# Changing a Minibinder Against a Pseudomonas ATP-Dependent Nuclease

The target is an ATP-dependent nuclease from Pseudomonas, shown here as a sequence that may be one domain of it.

Target: MKIRKLKIKNFRGVRKLEWSLPKARIFCPIGKGDSSKSTILDAIRYAFHPQWNLTLSDSDFYQCKIDDSISIEVTIGDLVDDFCSLNKYGYYLRGWDRDALELTDEPDDHLENVLTIRFTVEKDLEPKWVVVCDRSPEGIPFEQADRNTVSVGLIVA

Starting minibinder: SGESREDFEELKAEFLELARLFGIEDSEIIEFARRYRELLIELDPEDADFYERAYEEFERERRAQ

Computed backbone of the complex, before any changes:
Amino acid sequence: MKIRKLKIKNFRGVRKLEWSLPKARIFCPIGKGDSSKSTILDAIRYAFHPQWNLTLSDSDFYQCKIDDSISIEVTIGDLVDDFCSLNKYGYYLRGWDRDALELTDEPDDHLENVLTIRFTVEKDLEPKWVVVCDRSPEGIPFEQADRNTVSVGLIVA
Amino acid sequence: SGESREDFEELKAEFLELARLFGIEDSEIIEFARRYRELLIELDPEDADFYERAYEEFERERRAQ
Repeated sequence: MKIRKLKIKNFRGVRKLEWSLPKARIFCPIGKGDSSKSTILDAIRYAFHPQWNLTLSDSDFYQCKIDDSISIEVTIGDLVDDFCSLNKYGYYLRGWDRDALELTDEPDDHLENVLTIRFTVEKDLEPKWVVVCDRSPEGIPFEQADRNTVSVGLIVA
Repeated sequence: SGESREDFEELKAEFLELARLFGIEDSEIIEFARRYRELLIELDPEDADFYERAYEEFERERRAQ
């Protein structure tokens, strides 16, 4: 499994980042130098955290403003076949154009099948993982077992 | 402050992990490093000179391979 696109909002020193490699958009780049080195990797790790006891604090929020929810969206490709099943996440499949570096909200036979995982933390500090698309932005739960599958698949691949 | 060889090696290790996570091929690794430098400079402009030198050193190392 591989990452195709990353969006970060209100996480540590990052107000807003949208990164579809190789290009990135930063709308409010107020980062501390020390935290920026690990913040992107930690955002990815939190989006696929396999443990149900992930602990966050006020310091994980942009400028410690807990009213501005943390949002991390990771679009993954090179999917395992099980994720593409209609009994799992098949209805949430999107298309990734590797040449244009563009995401389409519907799968296409000429595009890579991808899924978008949204990790959110509100002021109650309770993390939430969902599979989303523009057709269904409220999404469905991204289960712990599937987070573990992605976490292992990112390490091995 | 003067950045050390240890600081360069830490940045390089982080970059190589990101490259692996995004599935960046060896033929694209230098371009990806250039883009990562641009991102780091936007996030942390105070260390821009370090990020420029780190990219130049990485590119030089890769071309020597």

Every structure described here is a computer model, and every effect on binding was judged from such models, not measured.

## 1. Y36I and D44Q

The first design changed two binder residues. Y36, in the second helix, lay against the target's W19. D44, in the loop after that helix, sat against the target's G33. Y36I replaced an aromatic ring with a smaller, branched greasy side chain, and D44Q replaced a negative charge with a longer neutral one.

The design was predicted to bind more weakly than the parent sequence, which stayed as it was. The model gave no reliable placement for either new side chain, so there were no new contacts to compare. Losing the ring beside W19 may have contributed, but the two changes were not separated.

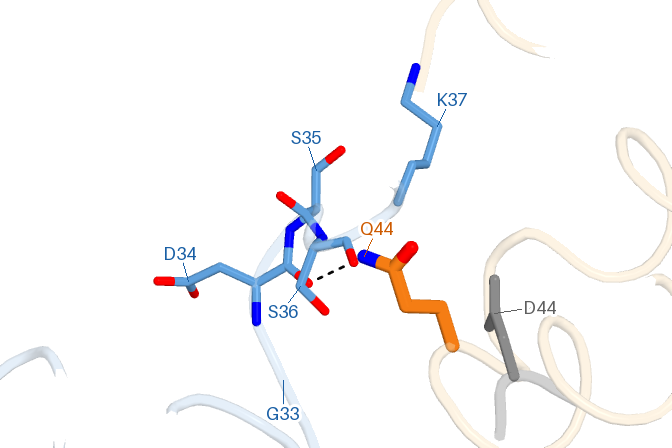
Close-up of D44Q near the target's G33, D34, S35, S36 and K37, with the old side chain in gray, the new one in orange and the target's residues in blue. Here and below, any dashes link polar atoms that lie close in one sampled model; the text goes by what most predictions agree on, which may be fewer bonds.

## 2. E17A and R35Q

E17, in the binder's first helix, rested against the target's L41. R35, in the second helix, lay against the target's P22, and its side chain hydrogen-bonded to the backbone there. E17A cut the first side chain back to a methyl group, and R35Q swapped a charged side chain for a shorter, neutral one.

Predicted affinity was nearly unchanged, and the parent sequence was kept. A17 had only light contact with L41, and Q35 only light contact with the target's W19, L21, P22, K23 and A24. Elsewhere, the binder's I24 settled against the target's L21, while the binder's R20 lost a hydrogen bond to the backbone of L154. The new I24 contact may have offset some of the losses.

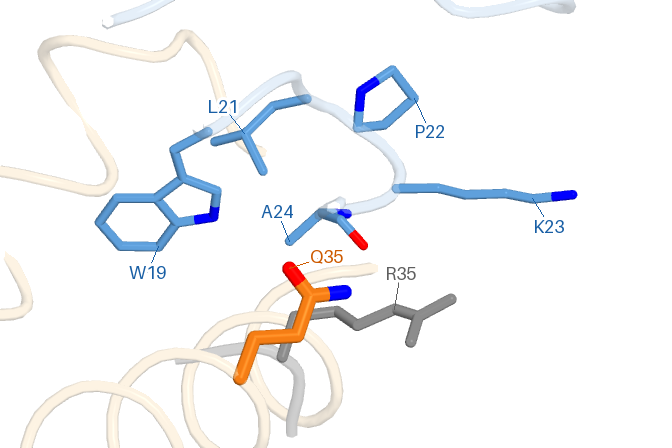
Close-up of R35Q beside the target's W19, L21, P22, K23 and A24.

## 3. E17A, L21D and L39R

This design combined E17A with two changes at leucines. The binder's L21, in the first helix, lay against the target's I44 and L154, and its backbone hydrogen-bonded to the backbone of I3. The binder's L39, in the second helix, sat among the target's W19, I26 and I40. L21D and L39R each put a charge where a greasy side chain had been.

The design was predicted to bind far more weakly, so the parent sequence did not change. None of the three new side chains could be placed with any certainty. Charges facing greasy target residues are a likely cause, especially as E17A had been part of a nearly neutral pair, but the shares of L21D and L39R remain unknown.

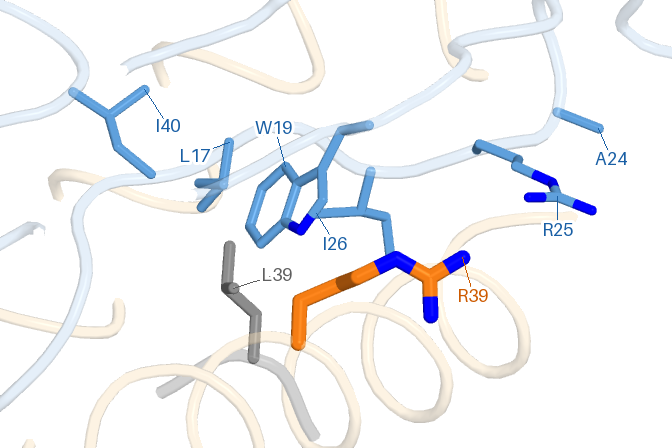
Close-up of L39R near the target's W19, I26 and I40, with L17, A24 and R25 also drawn.

## 4. E14D, L18Y and R20Y

All three changes fell in the binder's first helix. E14 sat against the target's K37 and L41, and its side chain hydrogen-bonded to the backbone of S38. L18 lay against the target's I40 and L41. R20 hydrogen-bonded to K2 through its own backbone, while its side chain reached the backbone of L154 and I155 and rested on I155. E14D shortened an acid, L18Y brought in a larger ring, and R20Y exchanged a positive charge for an aromatic side chain.

Predicted affinity fell sharply, and the parent sequence was retained. The modelled positions of the new residues were too uncertain to read. Two bulky rings may have been hard to fit into this helix face, though the design does not show which change did the damage.

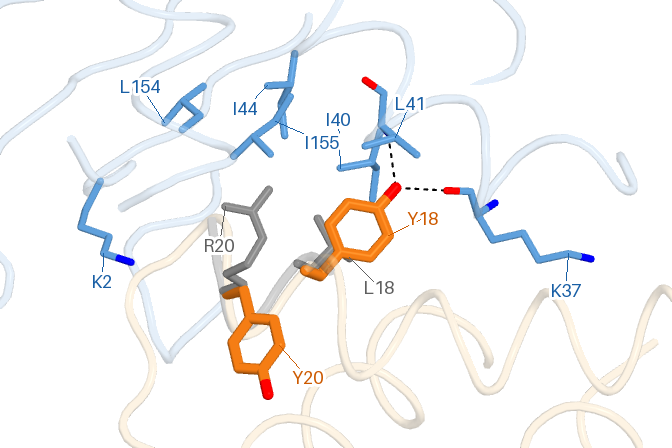
Close-up of L18Y and R20Y near the target's K2, I40, L41, L154 and I155.

## 5. G23N and L39I

G23, in the loop between the binder's two helices, made only slight contact with the target's K2 and R98. L39 sat among the target's W19, I26 and I40. G23N added a polar side chain to the loop, while L39I kept the size and greasy character of leucine but moved its branch closer to the backbone.

This pair was predicted to impair binding, and the parent sequence stood. Neither new residue had a dependable position. Glycine allows backbone shapes that other residues resist, so G23N may have disturbed the loop, but L39I could not be ruled out from this design.

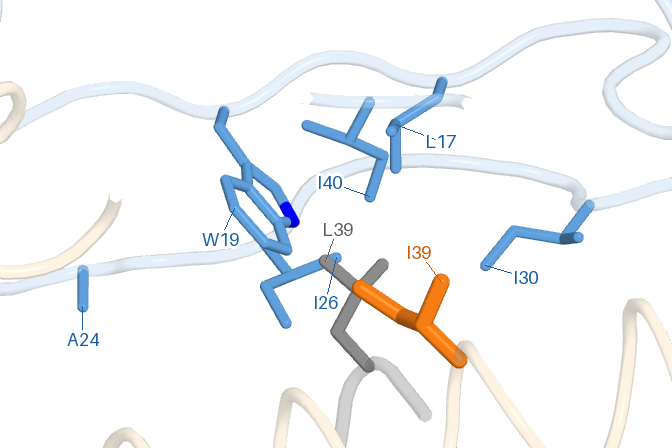
Close-up of L39I among the target's W19, I26 and I40.

## 6. S4A, R35S and D44N

S4, near the start of the binder, had no lasting contact with the target. R35 lay against the target's P22 and hydrogen-bonded to its backbone, and D44 sat against G33. S4A removed a hydroxyl, R35S replaced a long charged side chain with a short polar one, and D44N removed a negative charge with little change in size.

The model predicted almost no difference in affinity, and the parent sequence was not replaced. A4 still had no lasting contact. The S35 side chain hydrogen-bonded to the backbone of P22 and A24, N44 only grazed G33, and the binder's I24 moved against the target's L21. The hydrogen bonds from S35 may have made up for the loss of the longer arginine.

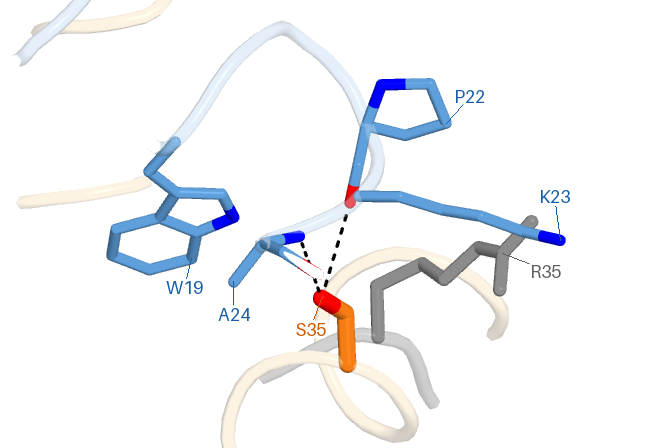
Close-up of R35S near the target's W19, P22, K23 and A24.

## 7. R20Y and F22N

R20 held the same contacts with the target's K2, L154 and I155 as before. F22, also in the first helix, set its ring against the target's I3, W19 and L21. R20Y again placed an aromatic side chain at position 20, and F22N replaced a large greasy ring with a small polar group.

The design was predicted to bind much more weakly, leaving the parent sequence in place. Neither new side chain could be located reliably. Asparagine is a poor chemical match for the greasy surroundings of F22, a probable part of the problem, though R20Y was changed at the same time.

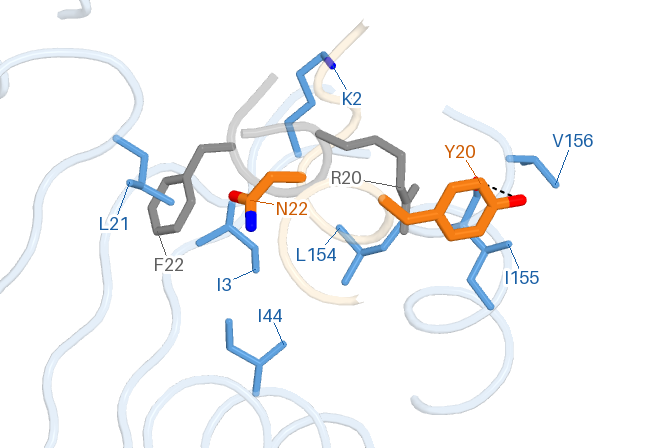
Close-up of F22N and R20Y near the target's K2, I3, L21, L154 and I155.

## 8. E14D, R20E and R35S

This design returned to three positions. E14 touched the target's K37 and L41 and hydrogen-bonded to the backbone of S38. R20 contacted K2, L154 and I155, and R35 sat at P22. E14D shortened the acid, R20E reversed a charge, and R35S removed one.

The combination was predicted to bind more tightly, and it became the new parent sequence. Yet most of the direct contacts shrank. D14 rested on L41 alone, E20 kept only the backbone hydrogen bond to K2, and S35 lightly met W19 and P22. The binder's I24 again settled against the target's L21. Trading a positive charge for a negative one near K2 may have helped, but the contacts do not explain the gain clearly, and the three changes were not separated.

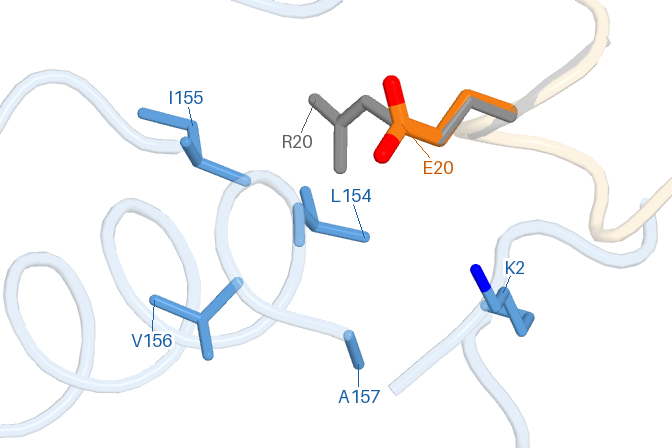
Close-up of R20E near the target's K2, L154 and I155.

## 9. F22I and L43N

In the new parent sequence, F22 still lay against the target's I3, W19 and L21. L43, at the end of the binder's second helix, sat against the target's P29. F22I kept a greasy side chain but gave up the ring, while L43N replaced a greasy side chain with a polar one.

Predicted affinity dropped by a large margin, and the parent sequence was unchanged. The model did not settle on a trustworthy position for either residue. Both changes removed greasy bulk, which may explain the loss, but their separate effects are unknown.

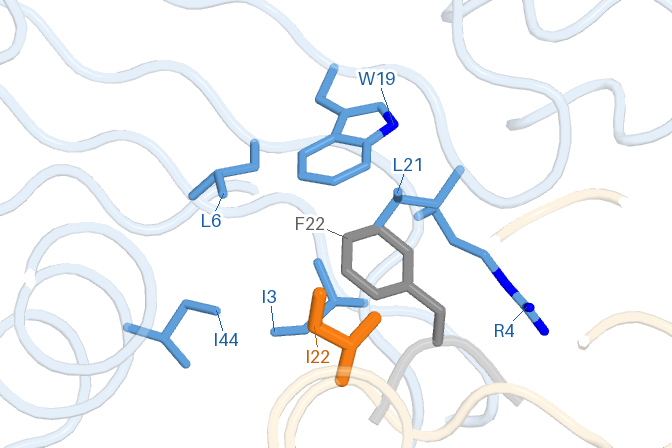
Close-up of F22I near the target's I3, W19 and L21.

## 10. D14R

D14, in the first helix, rested against the target's L41. D14R was the only change, turning a short negative side chain into a long positive one.

Predicted binding stayed about level, so the parent sequence was kept. R14 gained contacts: it lay along K37 and L41, and its side chain hydrogen-bonded to the backbone of K37. The added reach may have been offset by placing one positive charge close to another.

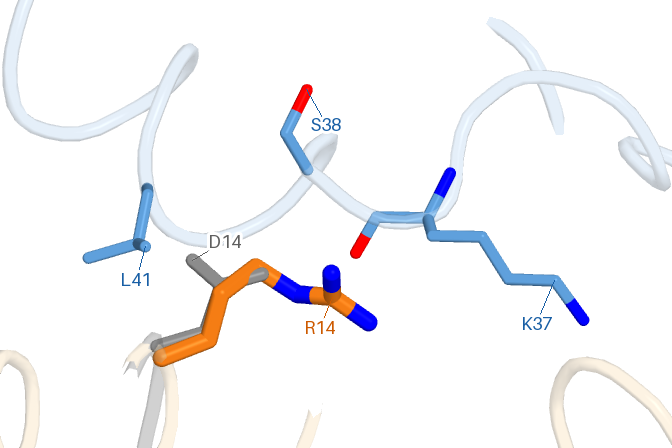
Close-up of D14R near the target's K37, S38 and L41.

## 11. L39I

L39 now sat among the target's L17, W19, I26 and I40. L39I was tested alone this time, in a parent sequence that already carried D14, E20 and S35.

The change was predicted to improve binding, and I39 was carried forward. It kept all of the leucine's contacts and added one with the target's A24. Elsewhere, the binder's E28 formed a salt bridge with the target's R98. The branch near the backbone may simply suit this greasy pocket better. The result also shifts suspicion for the fifth design toward G23N, although the parent sequence was different then.

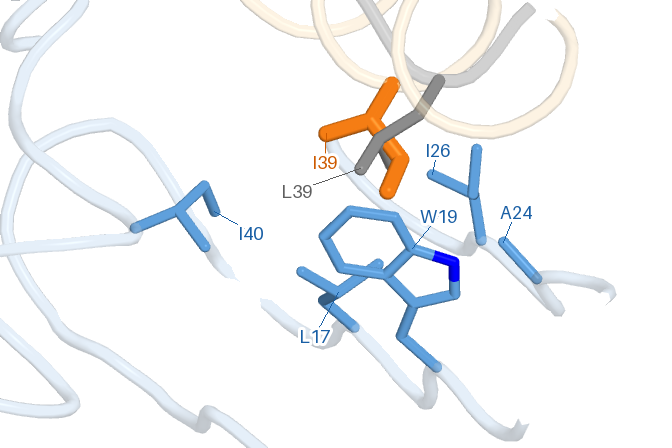
Close-up of L39I among the target's L17, W19, A24, I26 and I40.

## 12. E17P and E42R

In this parent sequence, E17 touched the target's L41 and formed a salt bridge with R45. E42, in the second helix, lay against the target's I26. E17P put proline inside the first helix, and E42R reversed the charge at position 42.

The design was predicted to bind more weakly, and the parent sequence remained. Neither P17 nor R42 kept a lasting contact. The binder's F22 also lost W19, and its I39 lost A24. Proline tends to disrupt helices, which could account for the wider disturbance, but E42R was present too.

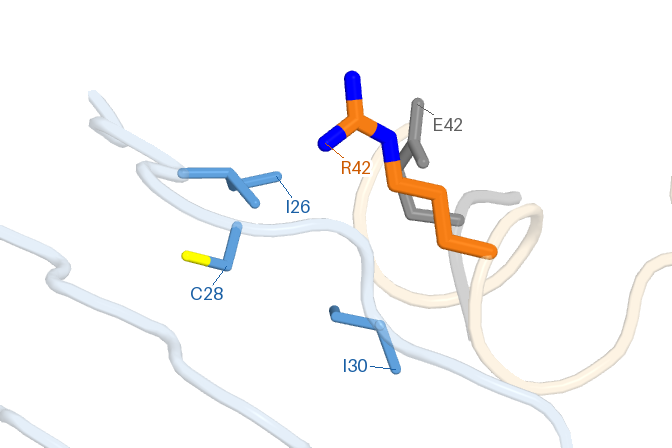
Close-up of E42R near the target's I26, C28 and I30.

## 13. L40M and E42R

L40, in the second helix, had no lasting contact with the target, and E42 again lay against I26. L40M introduced a longer, more flexible greasy side chain. E42R was the same charge reversal as in the previous design.

Predicted affinity increased, and both changes entered the parent sequence. M40 now lay along the target's K37, and R42 kept its place against I26. Methionine's length and flexibility may have let it reach the lysine. E42R could evidently be part of a better design, which makes E17P the likelier culprit in the twelfth, though neither was tested alone.

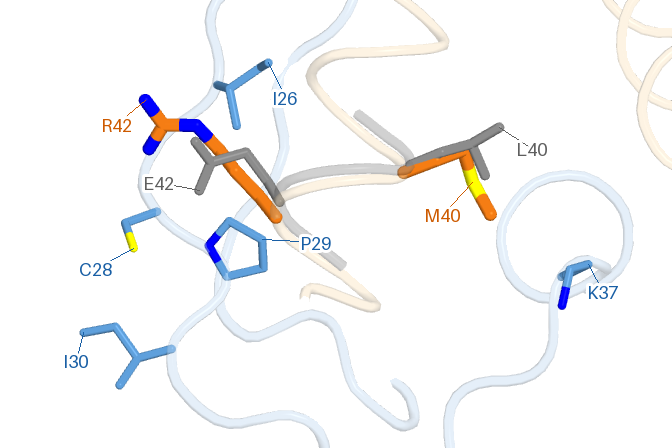
Close-up of L40M and E42R near the target's I26 and K37.

## 14. D14H and F22Y

D14 rested against the target's L41, while F22 was surrounded by I3, L6, W19 and L21. D14H replaced an acid with a ring that can carry a positive charge. F22Y kept the aromatic ring but added a hydroxyl.

The pair was predicted to impair binding severely, and the parent sequence was left alone. H14 met S38 and L41. Y22 kept I3, W19 and L21 and hydrogen-bonded to the backbone of W19, but lost L6. A polar hydroxyl in greasy surroundings may have cost more than its hydrogen bond returned, although D14H may also have played a part.

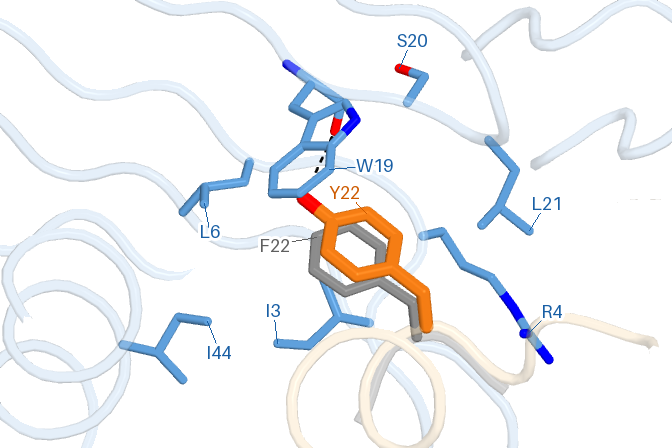
Close-up of F22Y near the target's I3, L6, W19 and L21.

## 15. I24A and D44N

I24, in the loop between the helices, lay against the target's L21. D44, in the loop after the second helix, made slight contact with K37. I24A trimmed a greasy side chain to a methyl group, and D44N neutralized an acid.

This design was predicted to bind more tightly, and it became the parent sequence. A24 still met L21, while N44 lightly touched G33, D34 and S35. The binder's D47 lost its salt bridge with K37. Removing a negative charge near the target's D34 may have eased repulsion, but the contacts do not show which change brought the gain.

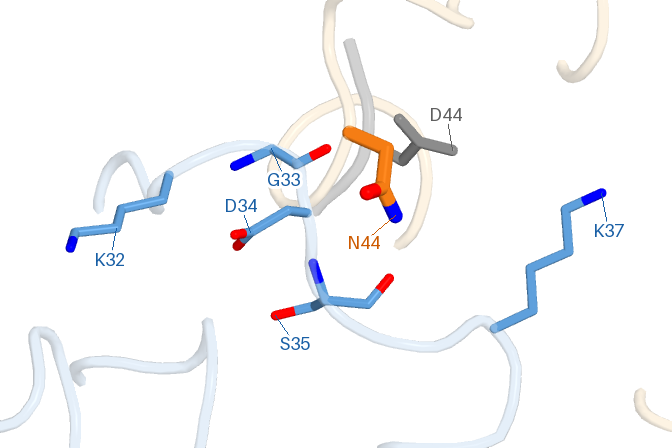
Close-up of D44N near the target's G33, D34, S35 and K37.

## 16. L18A and L21R

L18 now lay against the target's W19, I40 and L41. L21 sat against I44 and L154, with its backbone hydrogen-bonded to that of I3. L18A removed most of a greasy side chain, and L21R introduced a long, positively charged one.

Predicted affinity fell heavily, and the parent sequence was not altered. No reliable contacts could be read for A18 or R21. Lost greasy bulk and an added charge are both plausible causes, and this design cannot divide the blame.

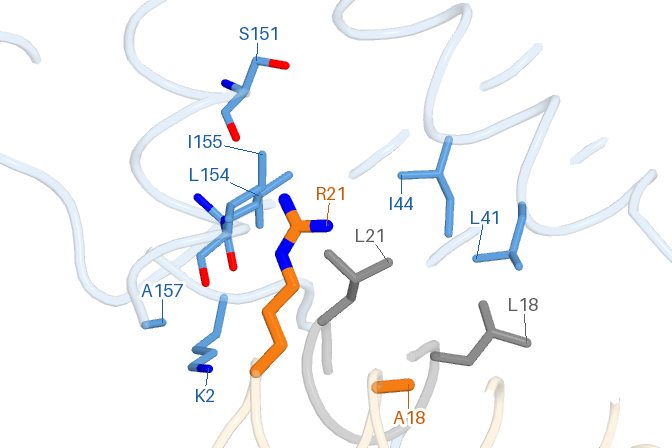
Close-up of L18A and L21R, laid onto the earlier design's pose, near the target's L41, I44 and L154.

## 17. E17L

The binder's E17 touched the target's L41 and formed a salt bridge with R45. E17L, made alone, exchanged the charged side chain for a greasy one.

The predicted affinity hardly moved, and E17 stayed in the parent sequence. The new leucine kept contact with L41 but lost the salt bridge. A better greasy match to L41 may have balanced the missing charge pair.

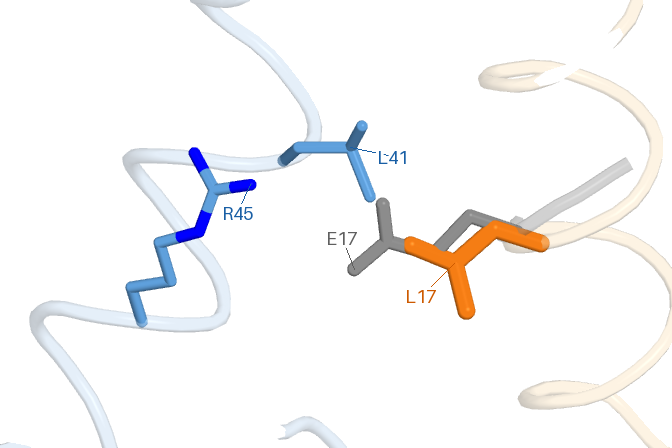
Close-up of E17L near the target's L41 and R45.

## 18. E38L, I39V and L43E

All three changes were in the second helix. E38 only brushed the target's I26. I39 sat among L17, W19, I26 and I40, and L43 lay against G13 and V14. E38L replaced an acid with a greasy side chain, I39V shortened one greasy side chain, and L43E replaced another with an acid.

The design was predicted to bind far more weakly, and the parent sequence was kept. L38 had no lasting contact. V39 kept L17 and I40 but lost W19 and I26, while E43 met V14 and T39. The binder's F22 also lost W19. Reduced greasy contact is a reasonable explanation, though the three effects cannot be separated.

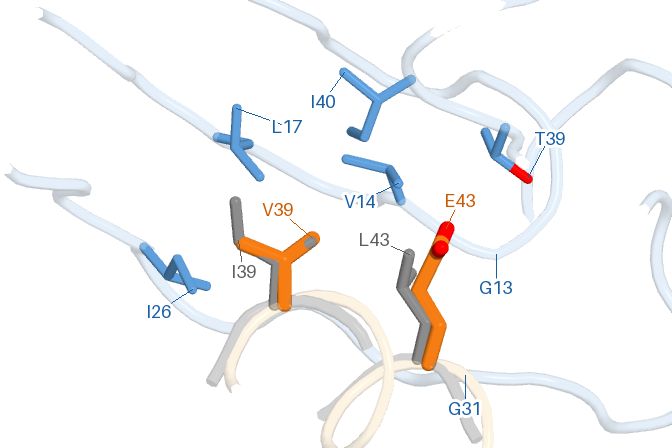
Close-up of I39V and L43E near the target's G13, V14, L17, I26, T39 and I40.

## The best design

The best design was the one from the fifteenth trial, carrying E14D, R20E, I24A, R35S, L39I, L40M, E42R and D44N. It was predicted to bind far more tightly than the starting minibinder.

Best design: SGESREDFEELKADFLELAELFGAEDSEIIEFARSYREIMIRLNPEDADFYERAYEEFERERRAQ

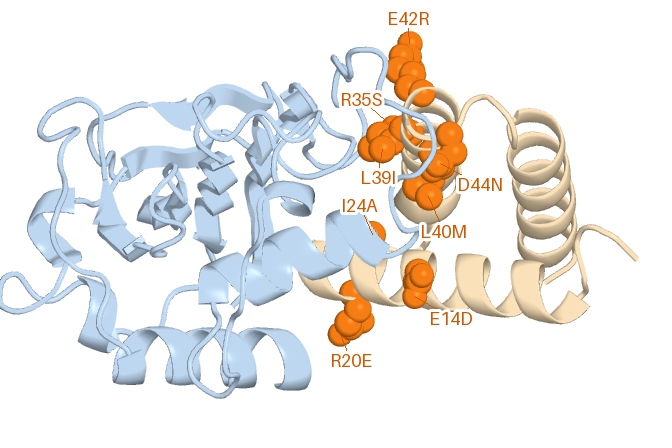
The whole complex of the best design, with the target in pale blue, the binder in pale orange and the changed side chains as orange spheres.

## What this target wants from a binder

The predictions favor a greasy core shared by the binder's two helices. L18 and L21 met the target's W19, I40, L41, I44 and L154, and every design that changed either leucine was predicted to lose much of its affinity. F22 filled the space around I3, L6, W19 and L21. Asparagine, isoleucine and tyrosine there all appeared in much weaker designs, which favors keeping phenylalanine, though each came with another change.

In the second helix, position 39 has the clearest lesson: isoleucine, tested alone, was predicted to improve on leucine. Arginine and valine appeared there only in much weaker combinations. L43 also seems best left greasy, and Y36 is worth keeping beside W19, with the same doubt about combined changes. F32, which also faced W19 and L21, was never varied.

The edges were more forgiving. Position 14 accepted aspartate or arginine, and position 17 accepted glutamate or leucine, with little predicted difference within each pair. Serine at 35, methionine at 40 and arginine at 42 all belonged to improved designs, as did glutamate at 20, alanine at 24 and asparagine at 44, but none of these was isolated.

The predictions therefore advise against charged or polar side chains in the greasy core, and urge caution with proline inside the first helix and with replacing G23 in the loop.